User: What are the starting molecules, and how do they sit together?
The target, a STAS domain-containing protein: MTAAVVLAPVLDLRAAEPLKGELLAARGQALTLDGSAVERLGGLCLQLLLSAIRTWRADGQVLTFVNASEALTTQWSAFGASPSDLSAQDAPQ
The starting nanobody, numbered sequentially along its chain: QVQLVESGGGLVQVGGSLRLSCVVSGSIGSRNFYGWYRQAPGKRREMVADINYNGNTNYAGSVKGRFTISRDNAKKTSYLQMNNVKPEDTGVYYCRLLSGFDYWGQGTQVTVSS

Structure prediction before any mutation:
């Protein structure tokens, strides 16, 4: 089974702990992250998502980021994070 | 626990209309996402349309203006209205639900005949 996390619209400081909880609960399996509803992105939630991308890669599990909203993509880039992070990610061989 | 059942597929003439339904059994979380995908023989599965829990929709360029995705939360159902169908719309149509897990239906065949 592939886990799925559908992101909340406002990923600010207050959203960080719930987001961390959802990501930890999904760890150990392939994960689909849906960013379609995101309106605002804060730095702490950005770091949690980047950490998740690295963690799944280190675990040898697939994390696929799908449907990033225009707001998510714009704010991701404004923080200086790579737009390629919001593309589908494959586990290394 | 959660199952997706597509229905409404079949034979349709070029220029005709067809409505697909995807009914979800089991519990759905409040933050969820329905997608419709299709796969023609020898091609990769492609997104057709999707709709999230806020009602935001997206469409593949090839179907924009012809297809409409909708959802009925009380019935836990997503619909794909296919109007003015073309031969290239032929394929197996899959419902996708993101709600705790990434669920896929079994698919329903749509065949557009001239």
């Amino acid at each position: 089974m592939t886990a799925a996390v559908v992101l909340a619209p406002v990923l600010d400081l207050r959203a960080a702990e719930p987001l961390k909880g959802e990501l930890l609960a999904a760890r150990g399996q392939a994960l689909t992250l849906d960013g379609s509803a995101v309106e605002r992105l804060g730095g702490l939630c950005l770091q949690l998502l980047l950490s998740a991308i690295r963690t799944w890669r280190a675990d040898g599990q697939v994390l696929t980021f799908v449907n990033a909203s225009e707001a998510l993509t714009t704010q991701w880039s404004a923080f200086g994070a790579s737009p390629s992070d919001l593309s589908a990610q494959d586990a290394p061989q | 626990q959660v199952q997706l059942v597509e229905s409404g597929g079949g034979l349709v003439q070029v220029g005709g209309s067809l409505r697909l339904s995807c009914v979800v059994s089991g519990s759905i979380g409040s933050r969820n996402f329905y997608g419709w995908y299709r796969q023609a023989p020898g091609k990769r599965r492609e997104m057709v349309a999707d709709i999230n829990y806020n009602g935001n929709t997206n469409y593949a360029g090839s179907v924009k203006g012809r297809f409409t995705i909708s959802r009925d939360n009380a019935k836990k159902t997503s619909y794909l209205q296919m109007n003015n169908v073309k031969p290239e719309d032929t394929g197996v149509y899959y419902c996708r639900l993101l709600s705790g897990f990434d669920y896929w239906g079994q698919g329903t065949q749509v065949t557009v005949s001239s």

Reply: The nanobody's CDR3 runs along the target's N-terminal stretch, with Gly100 and Asp102 pairing backbone to backbone with target Ala4 and Thr2. In CDR1, Arg31 forms a salt bridge with target Glu22, while in CDR2, Asn52 and Tyr53 reach target Ser36 and the loop around Leu7. All structures and binding outcomes here are computed, and none has been measured.

User: F33L replaces a CDR1 ring resting on target Asp34, Ser36 and Asn67. How does the variant stack up against the starting design?

Reply: It is predicted to come out ahead, and becomes the baseline. Leu33 packs only against target Asp34, and a few neighbouring contacts fade, but binder Asp50 and Asn58 gain hydrogen bonds to target Asn67. The smaller side chain may let CDR2 settle against this polar patch.

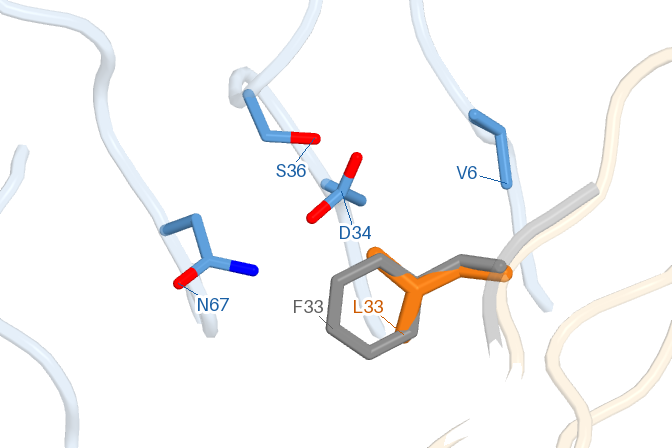
F33L near target Asp34, Ser36 and Asn67, with the old side chain gray, the new one orange and target residues blue. Each close-up shows one of several predicted models, with close polar atoms joined by dashes; a bond that most other predictions lack is treated as absent in the text.

User: Asp102 pairs with and packs against target Thr2, and hydrogen-bonds to target Thr32. After D102E, does the nanobody bind more or less avidly?

Reply: Apparently neither: predicted binding is unchanged, and the baseline stays. Glu102 keeps those contacts, suggesting room for a longer acid, although binder Asn58 and Leu98 let go of target Asn67 and Thr32, respectively.

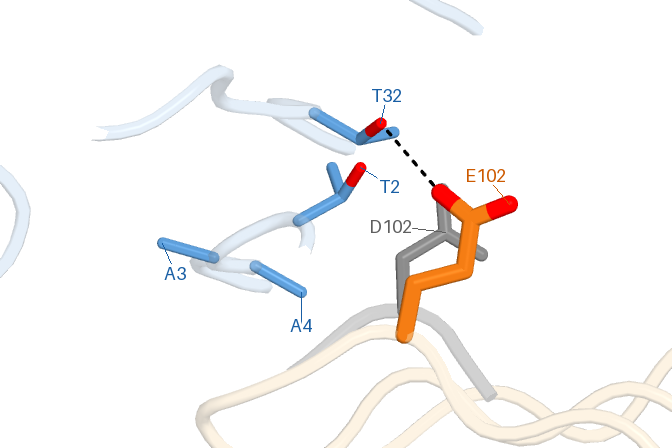
D102E beside target Thr2 and Thr32.

User: Asn32 grazes target Val6, Tyr53 contacts target Val6, Ala37 and the Leu7 backbone, and Phe101 rests on target Met1. True or false: N32S/Y53S/F101K would outperform the baseline.

Reply: False, it is predicted to fall far short, with no reliable placement on the target. Losing aromatic packing could matter, but the substitutions cannot be judged separately.

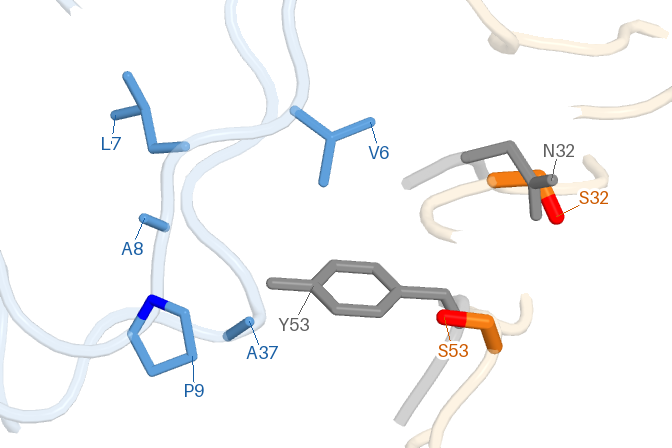
Y53S and N32S near target Val6, Leu7 and Ala37.

User: Asp50 hydrogen-bonds to target Asn67, Asn56 brushes target Ser36 and Ala37, and Leu98 packs against target Ala4 and Thr32. Does binding survive D50T/N56H/L98W intact?

Reply: No, it weakens sharply in the prediction, and no convincing complex emerges. Tryptophan may crowd the target's strands, or threonine may miss target Asn67, but neither explanation is isolated.

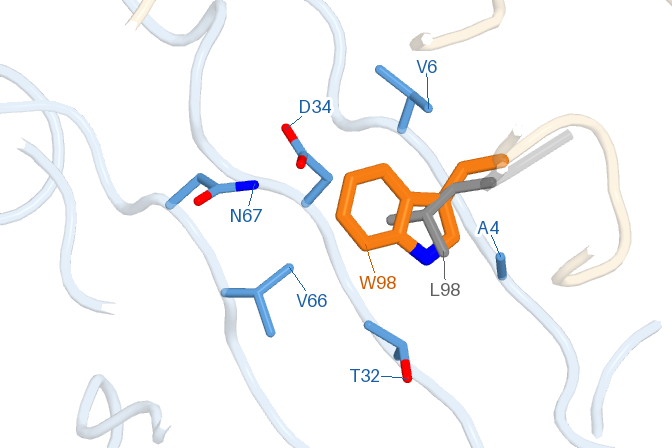
L98W facing target Ala4, Thr32 and Asp34.

User: Asn58 in CDR2 hydrogen-bonds to target Asn67. Could N58K weaken the interaction?

Reply: Unlikely; it is expected to stay similar, so the baseline stands. Lys58 only skims target Asn67, while binder Leu98 regains contact with target Asp34. That hydrogen bond seems dispensable.

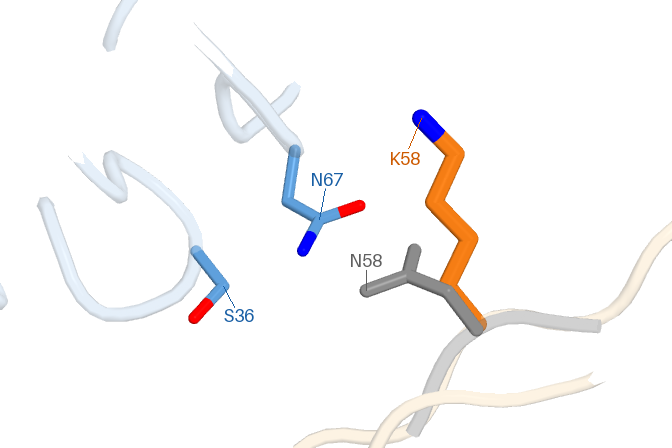
N58K near target Ser36 and Asn67.

User: Gly100 pairs its backbone with target Ala4. How does G100Y compare with the baseline?

Reply: It lands far behind in predicted binding, without a trustworthy pose. Glycine probably suits this spot because it lets the backbones approach closely and can adopt angles other residues resist.

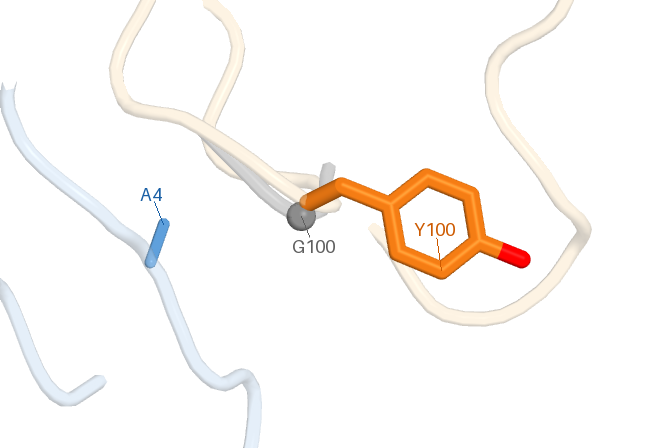
G100Y, laid onto the earlier design's pose, beside target Ala4.

User: Phe101 lies against target Met1. Is binding more or less avid after F101I?

Reply: Much less avid, by the prediction, and the binding mode becomes uncertain. Isoleucine is also hydrophobic, so a flat ring may matter more here than greasiness alone.

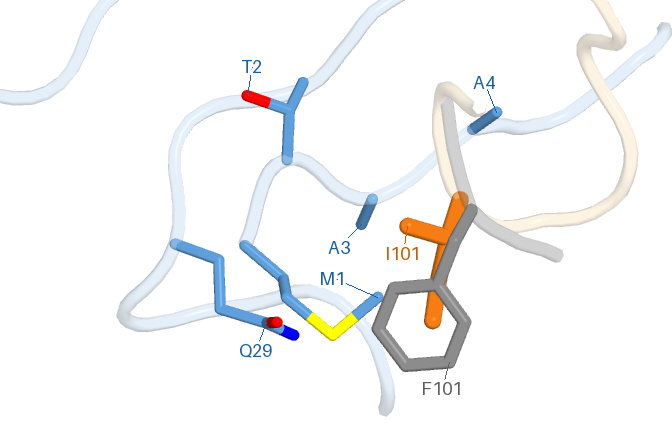
F101I, laid onto the earlier design's pose, near target Met1 and Ala3.

User: Leu33 touches target Asp34, Asn58 bonds to target Asn67, and Phe101 covers target Met1. True or false: L33F/N58A/F101K would beat the baseline.

Reply: False, it is computed to do far worse, with no dependable pose. It undoes the helpful F33L and again removes the ring at 101, though each substitution's share is unknown.

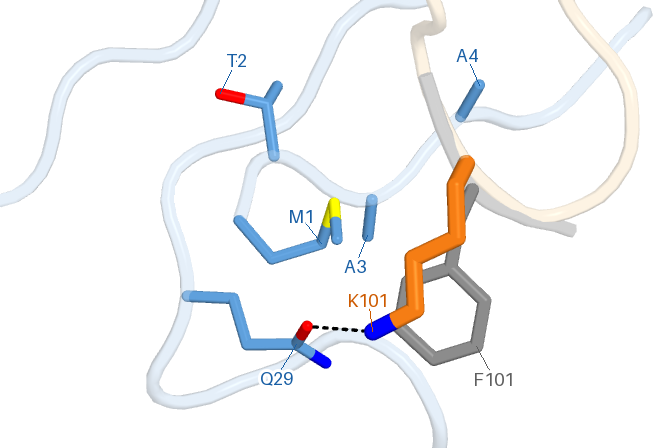
F101K near target Met1 and Ala3.

User: Asp102 holds target Thr2 by backbone pairing and packing, and bonds to target Thr32. Does binding come through D102G intact?

Reply: No, predicted binding drops steeply. Gly102 keeps the backbone bond but loses both the packing and the bond to target Thr32. Since glutamate preserves these, the side chain seems important, and glycine may also loosen the loop.

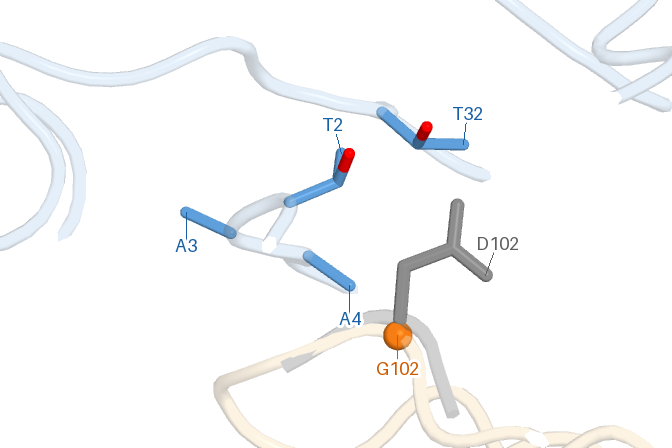
D102G beside target Thr2 and Thr32.

User: Arg96, at the base of CDR3, only brushes target Thr32 and Val66. Could R96T weaken the interaction?

Reply: Yes, it is predicted to weaken it greatly, leaving no credible pose. Such light contacts don't explain that; arginine may instead support the shape of CDR3.

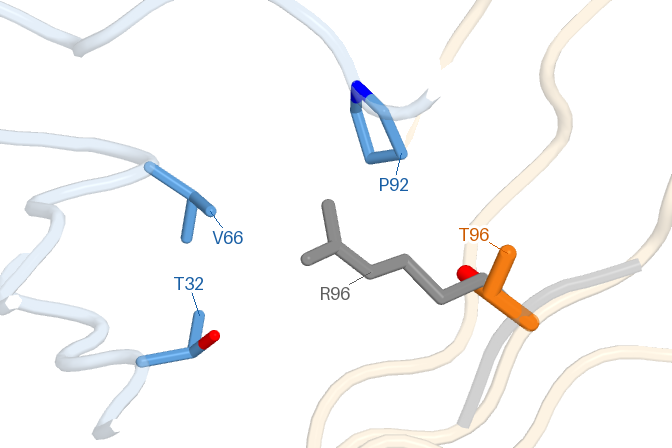
R96T, laid onto the earlier design's pose, near target Thr32 and Val66.

User: Asn54 grazes target Pro9 and Ala37, Asn58 bonds to target Asn67, and Phe101 packs against target Met1. Where does N54R/N58K/F101Y stand against the baseline?

Reply: Ahead of it in the prediction, so this is the new baseline. Arg54 packs against target Pro9 and forms a salt bridge with target Glu39, while Tyr101 covers target Met1 and Ala3. As with N58K alone, Lys58 skims target Asn67 and Leu98 regains target Asp34. Because N58K alone is neutral, the gain plausibly comes from the new charge pair, the wider ring contact, or both.

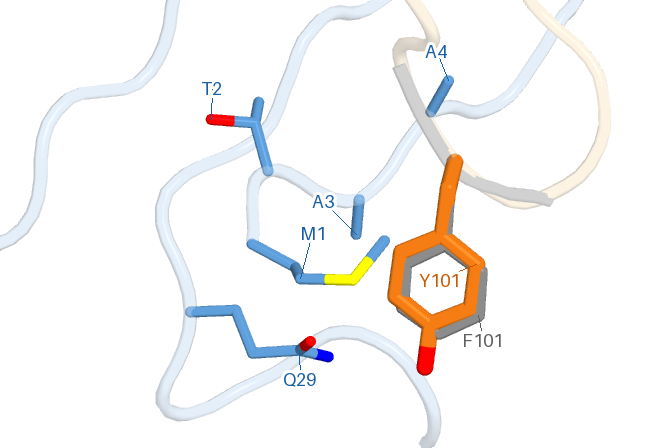
F101Y near target Met1 and Ala3.

User: Asn52 hydrogen-bonds to target Ser36, Arg96 lightly touches target Thr32, and Leu98 sits against target Ala4, Thr32 and Asp34. Does N52D/R96N/L98Y bind more or less avidly?

Reply: Far less avidly, the modelling suggests, and it finds no reliable fit. Losing Arg96 might suffice, given R96T, but a bulky ring at 98 or added negative charge at 52 could contribute.

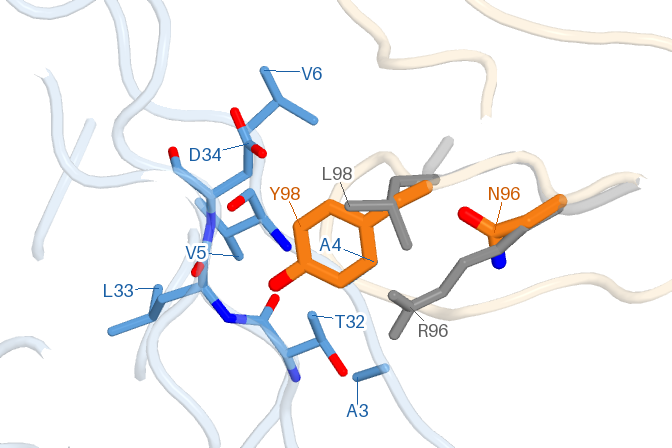
L98Y and R96N, laid onto the earlier design's pose, near target Ala4, Thr32 and Asp34.

User: Asp102 still engages target Thr2 and Thr32. True or false: D102E would outperform this new baseline.

Reply: False, the two are predicted to tie, and aspartate stays. Glu102 again reproduces its contacts, so either acid appears to serve.

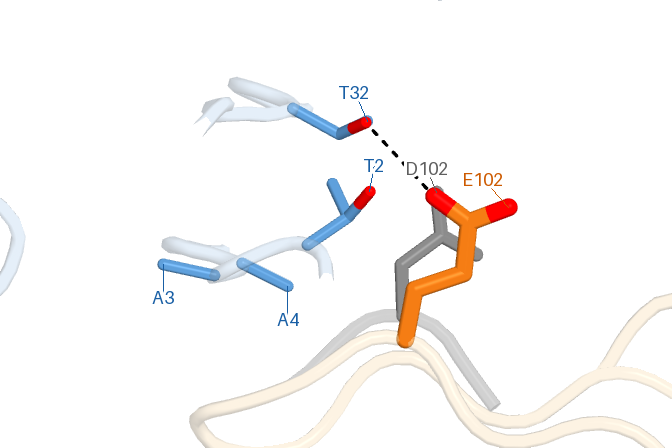
D102E with target Thr2, Ala4 and Thr32.

User: Arg31 bonds to the backbone of target Val6, packs against target Val6 and Ala8, and pairs with target Glu22. Does binding survive R31N?

Reply: No, it is expected to weaken severely. Asn31 merely grazes target Val6, and binder Tyr53 loses target Ala37; a new contact between framework Arg45 and target Ala91 doesn't compensate. Asparagine presumably lacks the reach and charge to replace arginine.

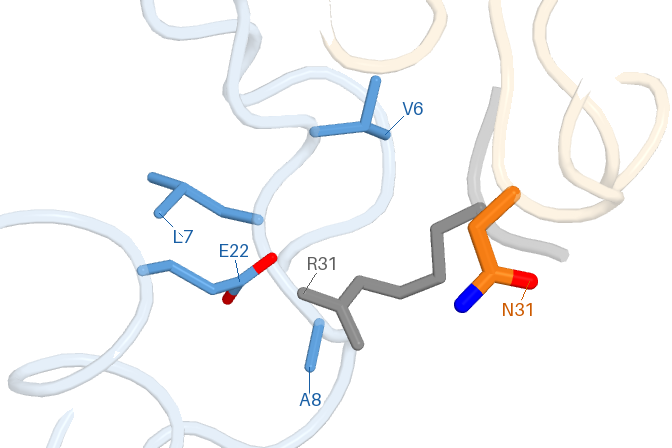
R31N near target Val6, Ala8 and Glu22.

User: Tyr53 packs against target Val6 and Ala37 and bonds to the target's Leu7 backbone. Could Y53D weaken the interaction?

Reply: Unlikely; computed binding stays about level, and tyrosine is kept. Asp53 hardly reaches target Val6, while binder Lys58 now packs against target Asn67. Despite its many contacts, Tyr53 seems replaceable in this baseline, which also cautions against blaming Y53S for the earlier loss.

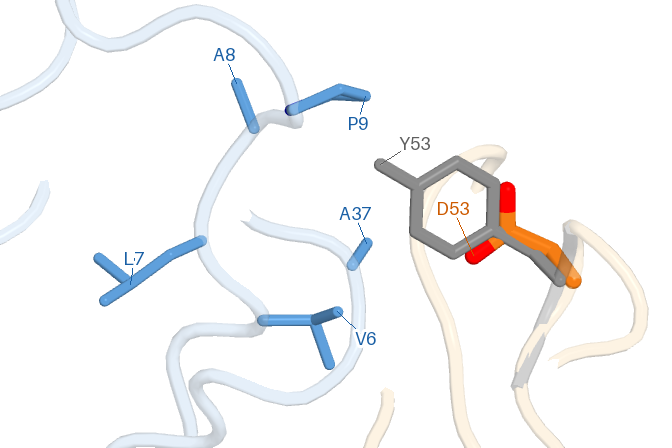
Y53D near target Val6, Leu7 and Ala37.

User: Gly100 remains backbone-paired with target Ala4. How does G100W measure up to the baseline?

Reply: It is predicted to trail far behind. Trp100 keeps the backbone bond, but the nanobody shifts on the target. Together with G100Y, this suggests that a large ring doesn't fit the original arrangement.

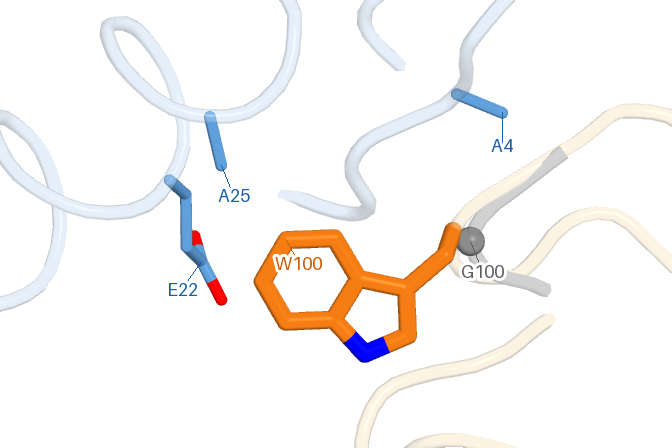
G100W with target Ala4, Glu22 and Ala25.

User: Arg96 just brushes target Thr32. After R96H, is binding more or less avid?

Reply: Much less avid in the prediction, with no well-defined complex. Histidine, like threonine, cannot stand in, which again hints at a structural role that the target contacts don't reveal.

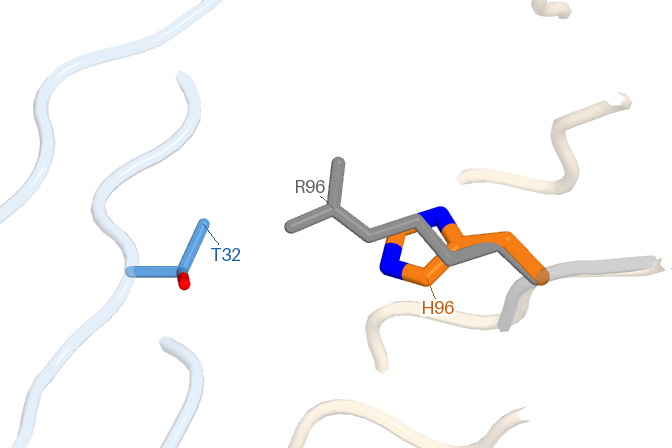
R96H, laid onto the earlier design's pose, near target Thr32.

User: Which design is best overall, and what does this target want from a binder?

Reply: The best carries F33L/N54R/N58K/F101Y. Its interface is modelled with confidence, and it is predicted to bind far better than the starting design.
Its sequence: QVQLVESGGGLVQVGGSLRLSCVVSGSIGSRNLYGWYRQAPGKRREMVADINYRGNTKYAGSVKGRFTISRDNAKKTSYLQMNNVKPEDTGVYYCRLLSGYDYWGQGTQVTVSS

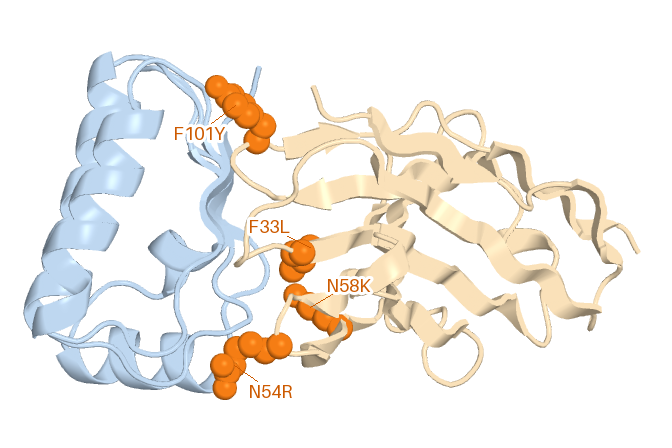
The whole final complex, with the target pale blue, the binder pale orange and side chains that differ from the start as orange spheres.

The predictions favor a CDR3 lying close along the target's N-terminal stretch, with glycine at 100, an aromatic ring at 101 over target Met1, and aspartate or glutamate at 102 reaching target Thr32. They also favor Arg31 against target Glu22, Arg96 despite its light contact, and leucine over phenylalanine at 33. Arg54, paired with target Glu39, and Tyr101 look useful, though their evidence is shared.

Binder positions 53 and 58 appear more forgiving. Asp50, Asn52 and Leu98 change only within poorly performing combinations, so keeping them is prudent but unproven. The predictions argue against bulky rings at 100 and possibly 98, isoleucine and probably lysine at 101, glycine at 102, and shorter replacements for Arg31 or Arg96.